Nanobody binding to a Streptosporangiaceae immunity protein

This site asks a binder to handle oily and charged surfaces at once. The target, immunity protein 8 of a polymorphic toxin system from Streptosporangiaceae, presents leucine and tryptophan on strands that also carry arginine and glutamate, with histidines and aspartates in the surrounding loops. A binder has to cover the nonpolar surface without leaving polar groups cut off from both water and a partner.

Target sequence: MRARVSGFRWVDLEDGRTVDRTHACELLEMYVGAQDGPGEDVFSLTVCTPSALAEQLDHHPFLIGRHWLFVRELRPDRVTAWLADRIAVLDAPTWSELAEKVGRIGHWEFEDYDHSTGT

Starting nanobody: ELQLVESGGGLVQAGGSLTVSCAASGFTFSRSVMGWSRQAPGKERELVAGISKDGRTEYADTVKGRFTISRDNAKNTLYLQMNSLKPEDTAMYYCARSIVLYLGGLEFYGYWGQGTQVTVSG

In silico complex, binder last:
């Protein structure tokens, strides 16, 4: 089964907040499902310019950067187009395996869902 | 404009309880990872509690079992219930919004409010 991005949401930009394209750190949700299937799961990432990362490191000397995408300039349409193309080439036998591949790029909402011993 | 406004601090006797709260605006609270940090005089700021958008929580060992973080997404409000308070809990308590959308340990990167003072005497 092959992945398909059904949509994106810039978490804070819906409220009319403007972004400085050269100094930005924005939270992005990707809605990804199987190409031939209904529904989608949410995969989230942080899209960040070097100057915004440097600002965070001024207050946090160590940062583990899981699911970060770094860009010289934050251009939302270019970012989402690039991510859609990168996701579209992913393929796996099952949804869980496909979601784990997508999960290398964005944090899968169910990544830690099955921590219970009875599942 | 992102705003985090803490309240509910004060003076409390050792062994007592206190709830601090944080009113949030200027971002999508219901989809954010939130937390509480604290800074005592002469000490580094430390993260004491975190909560994911789906309600999963993590705590520093020094407060685990005594503090409870919670959120009310309808009111855009974050809470920290502090029980069995000790003089060592005396600190400025800061509401924090993470710049990542998942909770992975007690590492927060992002924005903090101005804080609310909690003083535990005795």
């Amino acid at each position: 089964m092959r992945a398909r991005v059904s949509g994106f949401r810039w978490v804070d930009l819906e409220d009319g907040r403007t972004v400085d394209r050269t100094h930005a750190c924005e939270l992005l949700e990707m809605y990804v499902g199987a190409q031939d299937g209904p529904g989608e799961d949410v995969f989230s990432l942080t899209v960040c310019t070097p100057s915004a990362l440097a600002e965070q490191l001024d207050h946090h000397p160590f940062l583990i950067g899981r699911h970060w995408l770094f860009v010289r300039e934050l251009r939302p349409d270019r970012v989402t187009a690039w991510l859609a193309d990168r996701i579209a080439v992913l393929d796996a036998p099952t949804w869980s395996e496909l979601a784990e591949k997508v999960g290398r790029i964005g944090h899968w909402e169910f990544e830690d869902y099955d921590h219970s011993t009875g599942t | 404009e992102l705003q985090l406004v803490e309240s509910g601090g004060g003076l409390v006797q050792a062994g007592g309880s206190l709830t601090v709260s944080c009113a949030a605006s200027g971002f999508t609270f219901s989809r954010s990872v939130m937390g509480w940090s604290r800074q005592a005089p002469g000490k580094e700021r430390e993260l004491v509690a975190g909560i994911s958008k789906d309600g999963r929580t993590e705590y520093a060992d020094t407060v685990k079992g005594r503090f409870t973080i919670s959120r009310d997404n309808a009111k855009n409000t974050l809470y920290l219930q502090m029980n069995s308070l000790k003089p060592e809990d005396t600190a400025m308590y800061y509401c924090a919004r993470s710049i990542v959308l998942y909770l992975g340990g007690l590492e927060f990167y992002g924005y903090w409010g101005q804080g609310t003072q909690v003083t535990v005497s005795g």

All structures and binding outcomes described here came from a prediction model, not from measurement. Residues are numbered sequentially along each chain, without an antibody numbering scheme. Each variant was made from, and compared with, the best design up to that point, called the baseline.

In the starting model, nanobody Thr28 in CDR1 hydrogen-bonded to target Val11 and Asp12, while nanobody Arg31 and Lys53 paired with target Glu29. CDR3 lay across target Leu27, Ser44, Thr46, Gln56 and Trp68, and the nanobody's framework residue Trp112 rested against target His59 and His60.

1. The CDR3 mutations p.Arg97Phe, p.Ser98Gly and p.Tyr109Gln were together predicted to weaken binding greatly. In the baseline, Arg97 formed a salt bridge with target Asp12 and lay against target Leu27, whereas Ser98 and Tyr109 only grazed the target. The variant could not be placed reliably, so its new contacts were unknown. Phenylalanine cannot pair with an aspartate and glycine tends to loosen a loop, so either may have contributed, but the effects were not separated.

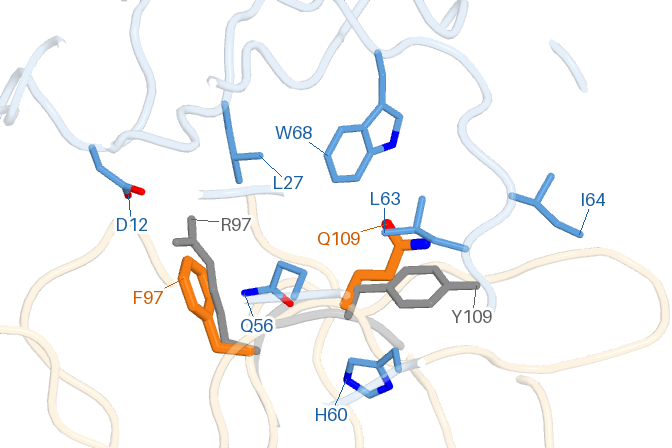
Mutations p.Tyr109Gln and p.Arg97Phe overlaid on the baseline pose, with old side chains in gray, new ones in orange and target residues, including Asp12, Leu27 and Gln56, in blue. The close-ups each come from a single predicted structure, whose polar contacts are dashed; the text goes by what most predictions agree on, which may be fewer bonds.

2. With p.Arg31Asn in CDR1, predicted binding was reduced. Arg31 had occupied a mixed environment, forming a salt bridge with target Glu29 while lying against the like-charged target Arg9. No dependable binding mode emerged for asparagine, which is shorter and neutral. The result suggested that arginine's reach and charge pairing were worth more than relief from the nearby repulsion.

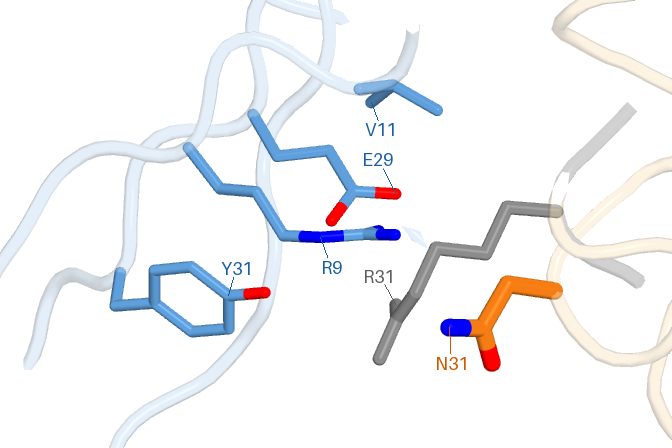
Mutation p.Arg31Asn with target Arg9, Val11, Glu29 and Tyr31.

3. Combining p.Arg31Ile in CDR1 with p.Tyr102Phe and p.Tyr109Phe in CDR3 had a negative predicted effect. Isoleucine removed the charge that had paired with target Glu29. The phenylalanines kept the rings but lost the hydroxyls of Tyr102, which had rested on target His107, and Tyr109, which had brushed target Gln56 and His60. The modelled complex was too uncertain to show which loss mattered.

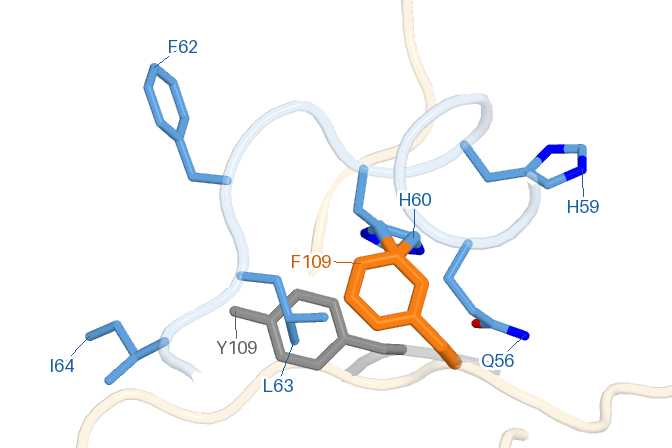
Mutation p.Tyr109Phe with target residues including Gln56, His60 and Leu63.

4. The set p.Arg31Ala, p.Glu107Ser and p.Gly110Ser was predicted to diminish binding. Alanine could not maintain the salt bridge to target Glu29. In CDR3, Glu107 had made only glancing contact with target Ile64, while the Gly110 backbone had hydrogen-bonded to target Gln56. Serine allows fewer backbone shapes than glycine and might have disturbed that bond, although there was no trustworthy pose in which to check.

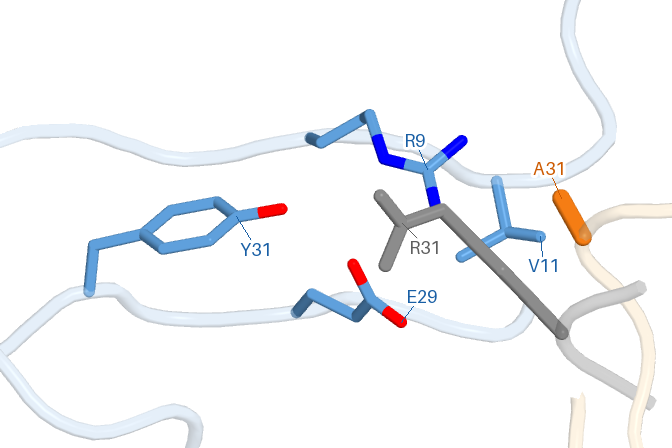
Mutation p.Arg31Ala beside target Arg9, Val11, Glu29 and Tyr31.

5. On its own, p.Tyr102Leu in CDR3 was predicted to be deleterious. The tyrosine had lain against target His107, and the leucine variant found no convincing placement. Leucine is hydrophobic but has neither a flat ring nor a hydroxyl, so nonpolar bulk alone appeared insufficient here.

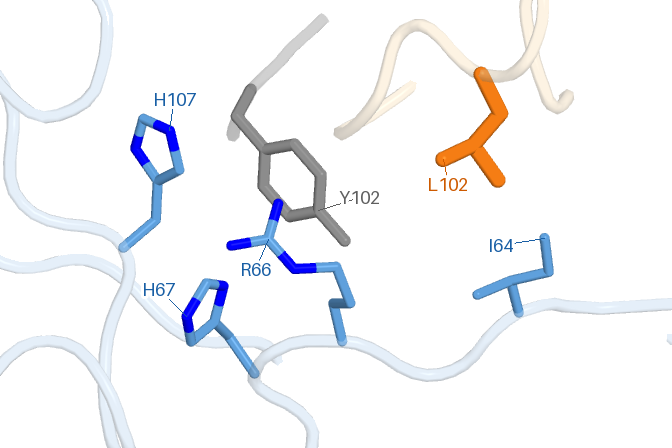
Mutation p.Tyr102Leu superimposed on the baseline pose near target Arg66, His67 and His107.

6. The CDR1 mutation p.Phe27Asn was predicted to weaken binding. Phe27 had scarcely reached target Asp12, and the variant's position was unresolved, so direct contacts did not explain the result. A phenylalanine here often tucks into the nanobody and supports CDR1, which made an indirect effect on loop shape plausible.

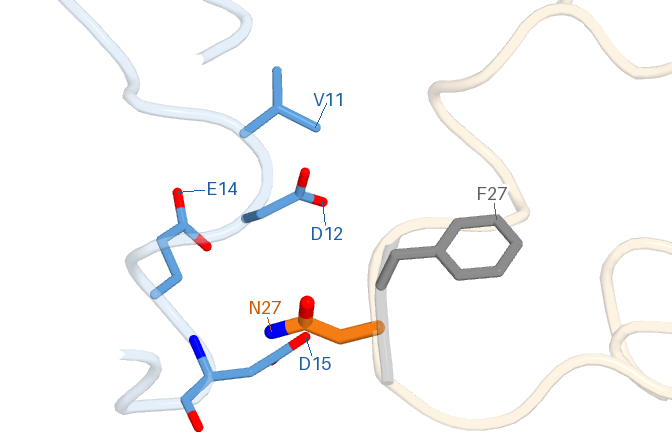
Mutation p.Phe27Asn overlaid on the baseline pose with target Val11, Asp12, Glu14 and Asp15.

7. For p.Leu101Tyr, p.Tyr102Ala and p.Gly110Arg, all in CDR3, the predicted effect was negative. Leu101 had covered target Leu27 and Ser44, Tyr102 had met target His107, and Gly110 had bonded through its backbone to target Gln56. The variant enlarged the first side chain, truncated the second and put a long cation at the third position. Crowding and lost packing were both possible, but no reliable complex was available to distinguish them.

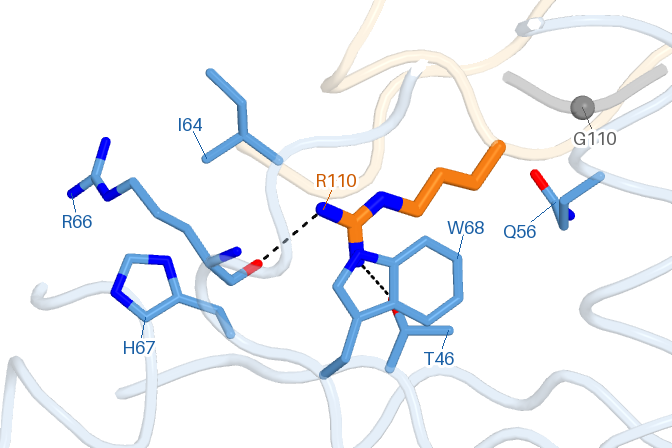
Mutation p.Gly110Arg with target residues including Thr46, Gln56 and Trp68.

8. Predicted binding was reduced by p.Tyr109Gly in CDR3. The tyrosine had only skimmed target Gln56 and His60, too little to account for the loss, and the variant had no well-defined pose. Exchanging a large ring for the most flexible residue may have made the loop less able to hold its shape.

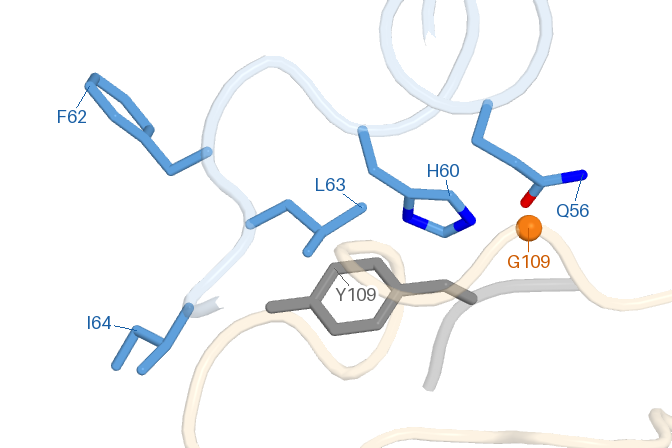
Mutation p.Tyr109Gly placed on the baseline pose near target Gln56, His60 and Ile64.

9. Together, p.Arg31His, p.Tyr102Glu and p.Gly110Gln were predicted to be deleterious. The original residues had contacted target Glu29, His107 and Gln56, respectively, and contacts for their replacements could not be assigned. Histidine is shorter than arginine and mostly uncharged at neutral pH, making it a poor salt-bridge substitute, though either CDR3 mutation could also have been responsible.

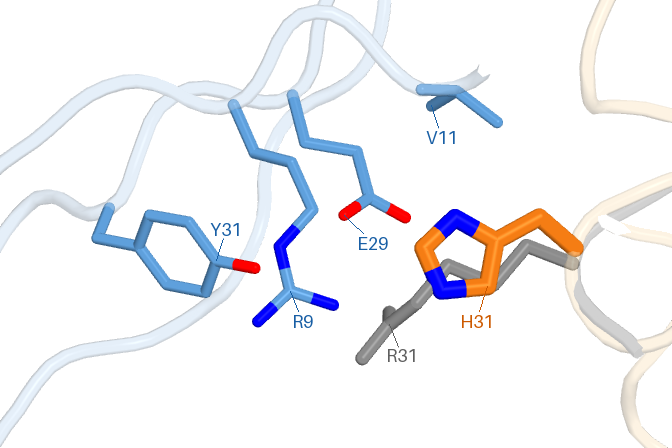
Mutation p.Arg31His superimposed on the baseline pose with target Arg9, Val11, Glu29 and Tyr31.

10. Taken alone, p.Tyr102Glu was predicted to diminish binding. It replaced the ring lying on target His107 with a flexible carboxylate, and the docking became uncertain. An acid might seem a reasonable partner for histidine or for nearby target Arg66, but this outcome and the leucine result both pointed to a preference for tyrosine's ring, its hydroxyl or both.

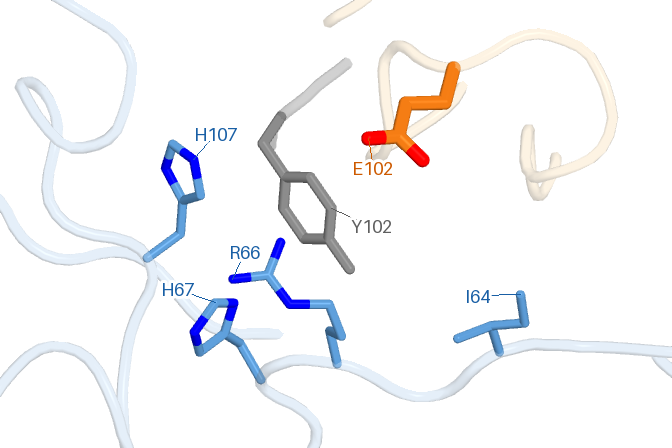
Mutation p.Tyr102Glu overlaid on the baseline pose beside target Arg66, His67 and His107.

11. The predicted effect of p.Ser98Gln, near the start of CDR3, was negative. Serine had made only marginal contact with target Leu27, and the variant gave no credible pose, leaving the contacts uninformative. One possibility was that the longer glutamine fitted poorly within the loop itself.

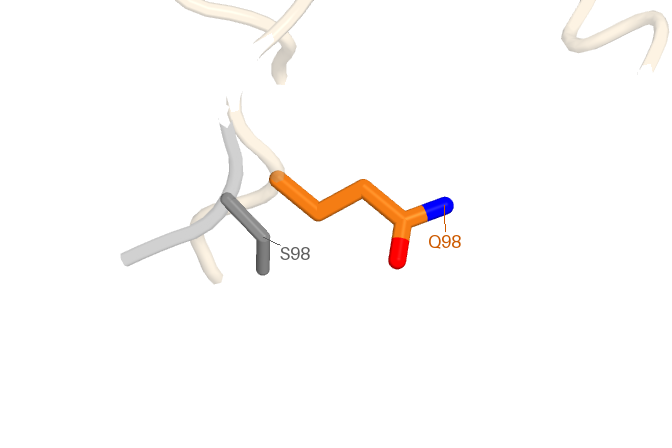
Mutation p.Ser98Gln placed on the baseline pose, with no target residue near enough to be drawn.

12. In CDR3, p.Ile99Lys was predicted to weaken binding. Ile99 had nestled against target Gln56 and Trp68 while its backbone hydrogen-bonded to target Thr46. Where the lysine variant would sit remained unclear. Keeping the old arrangement would probably have meant partly burying a charge on a surface better suited to a hydrocarbon side chain.

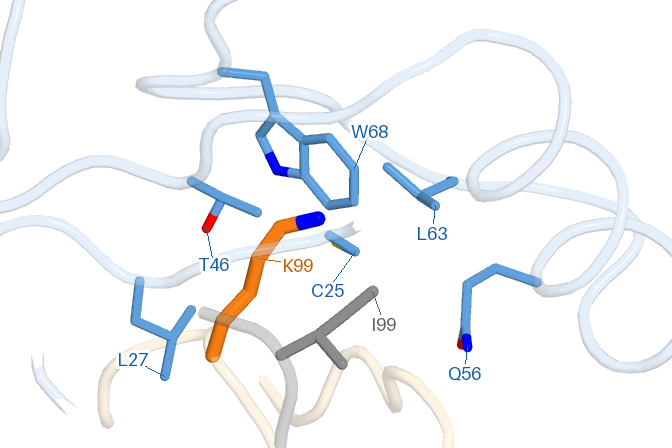
Mutation p.Ile99Lys superimposed on the baseline pose among target Cys25, Thr46, Gln56 and Trp68.

13. With p.Tyr109Arg in CDR3, predicted binding was reduced. The variant could not be positioned with confidence, and tyrosine's light contact with target Gln56 and His60 again offered little explanation. Since both glycine and a long cation fared worse, the ring may have helped organize the loop in a way that size alone could not.

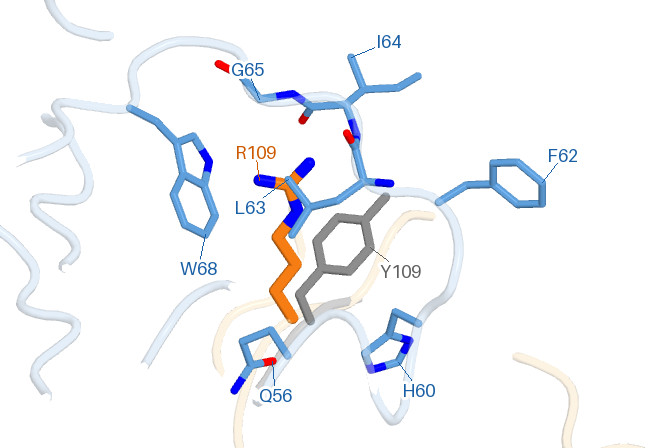
Mutation p.Tyr109Arg overlaid on the baseline pose near target Gln56, His60, Ile64 and Trp68.

14. Combining p.Arg31Asp in CDR1 with p.Ile99Leu and p.Leu101Pro in CDR3 was predicted to strengthen binding, and this variant became the baseline. Asp31 formed a salt bridge with target Arg9 and touched target Val11, but sat near the like charge of target Glu29. Leu99 kept the backbone bond to target Thr46 and the packing against target Gln56 and Trp68, and also reached target Cys25. Pro101 covered target Leu27 and Ser44 as leucine had.

The nanobody also shifted on the target. Its Thr28 gained a hydrogen bond to target Asp12 and its Asp54 gained one to target Tyr113, while its Lys53 approached the like-charged target Arg9 and its Trp112 left target His60. Leucine's different branching may have improved the fit, and proline may have stiffened the loop, but this variant alone could not apportion credit among the three mutations.

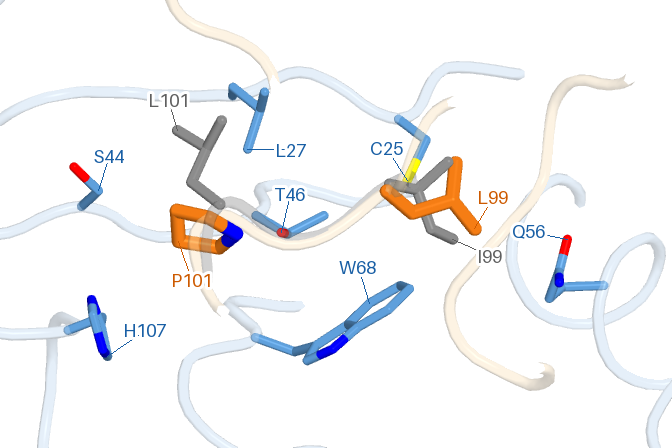
Mutations p.Ile99Leu and p.Leu101Pro with target Cys25, Leu27, Ser44, Thr46, Gln56 and Trp68.

15. The reversion p.Asp31Arg in CDR1 was predicted to boost binding greatly and was carried forward into the baseline. Arginine gave up aspartate's salt bridge with target Arg9, restored the one with target Glu29, and lay along target Arg9, Val11 and Glu29. It remained close to the positive charge of target Arg9, but nanobody Lys53 no longer did. Broader packing and a better overall charge arrangement probably explained the gain. The comparison also implied that the previous variant had improved through its CDR3 pair, despite the aspartate.

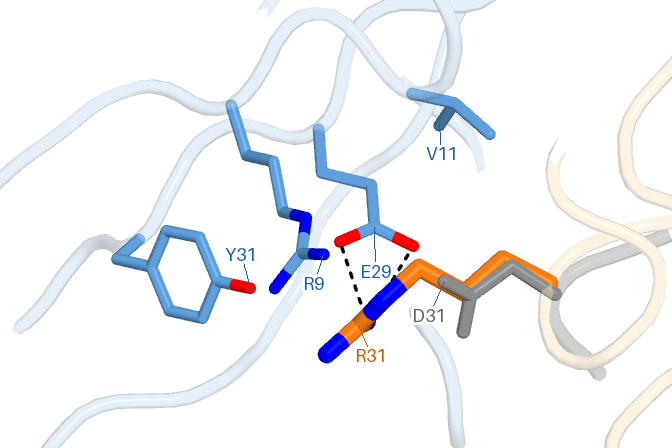
Mutation p.Asp31Arg with target Arg9, Val11, Glu29 and Tyr31.

16. On this baseline, p.Tyr102Phe in CDR3 was predicted to be deleterious. Tyr102 by now rested against target Arg66 as well as His107, and hydrogen-bonded to the backbone of that arginine. Phenylalanine kept the contact with target His107 but lost both the bond and the packing at target Arg66. As the residues differ only by a hydroxyl, that group appeared to secure the ring against the target loop.

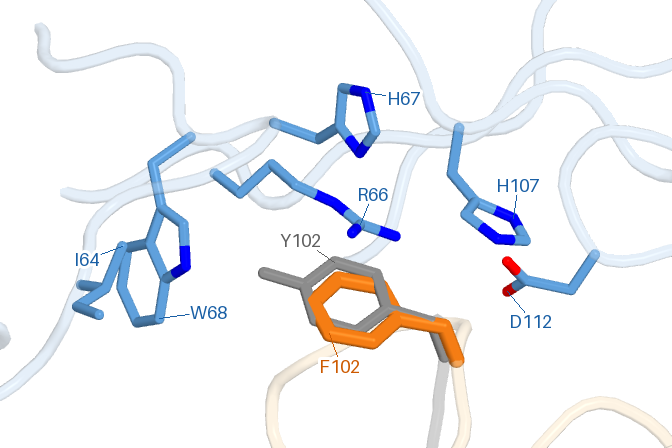
Mutation p.Tyr102Phe with target residues including Arg66, Trp68 and His107.

17. With p.Asp54Ile in CDR2, predicted binding was essentially unchanged, and the baseline kept its aspartate. Asp54 had hydrogen-bonded to target Tyr113, whereas isoleucine made nonpolar contact with the same residue. Tyrosine offers both a polar group and a hydrophobic face, so one interaction may have roughly compensated for the other.

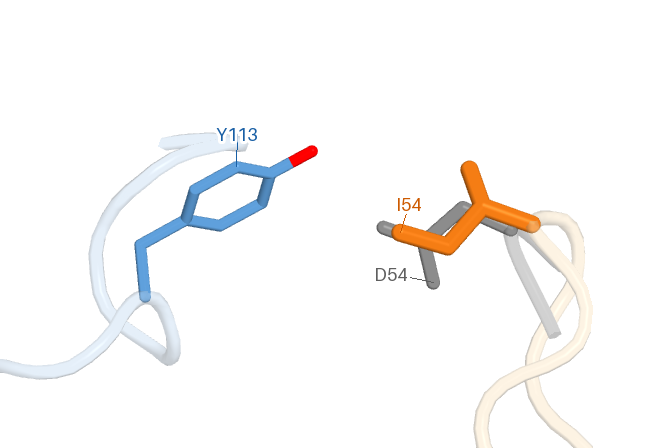
Mutation p.Asp54Ile beside target Tyr113.

The best design overall was variant 15, which differed from the start only by p.Ile99Leu and p.Leu101Pro. Its predicted binding was greatly improved over the starting nanobody, although confidence in the modelled interface was only moderate.

Final nanobody: ELQLVESGGGLVQAGGSLTVSCAASGFTFSRSVMGWSRQAPGKERELVAGISKDGRTEYADTVKGRFTISRDNAKNTLYLQMNSLKPEDTAMYYCARSLVPYLGGLEFYGYWGQGTQVTVSG

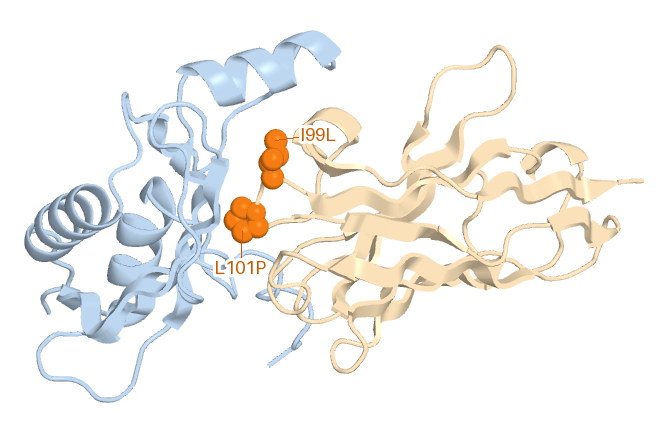
The whole final complex, with the target in pale blue, the nanobody in pale orange and its changed side chains, Leu99 and Pro101, as orange spheres.

For this target, the predictions favored a nonpolar stretch of CDR3 supported by specific polar contacts. Nanobody Leu99 lay against target Cys25, Gln56 and Trp68, and Pro101 against target Leu27 and Ser44. These two are best kept as a pair, since neither was tested alone. The clearest individual preferences were arginine at nanobody position 31, long enough to cover target Val11 while pairing with target Glu29, and tyrosine at position 102, with a ring for target His107 and a hydroxyl for the backbone of target Arg66.

Around these, the final model paired nanobody Thr28 and Arg97 with target Asp12, Lys53 with target Glu29, and Arg56 with target Asp112. Nanobody residues 106 to 109 lined target Gln56, His60, Leu63 and Ile64. The separate worth of these contacts was not established, while nanobody position 54 accepted either aspartate or isoleucine.

The predictions argued against asparagine or aspartate at nanobody position 31, lysine at 99, and leucine, glutamate or even phenylalanine at 102. They also favored retaining nanobody Phe27, Ser98 and Tyr109. Those residues hardly met the target in the starting model, yet every single mutation tried there was predicted to weaken binding.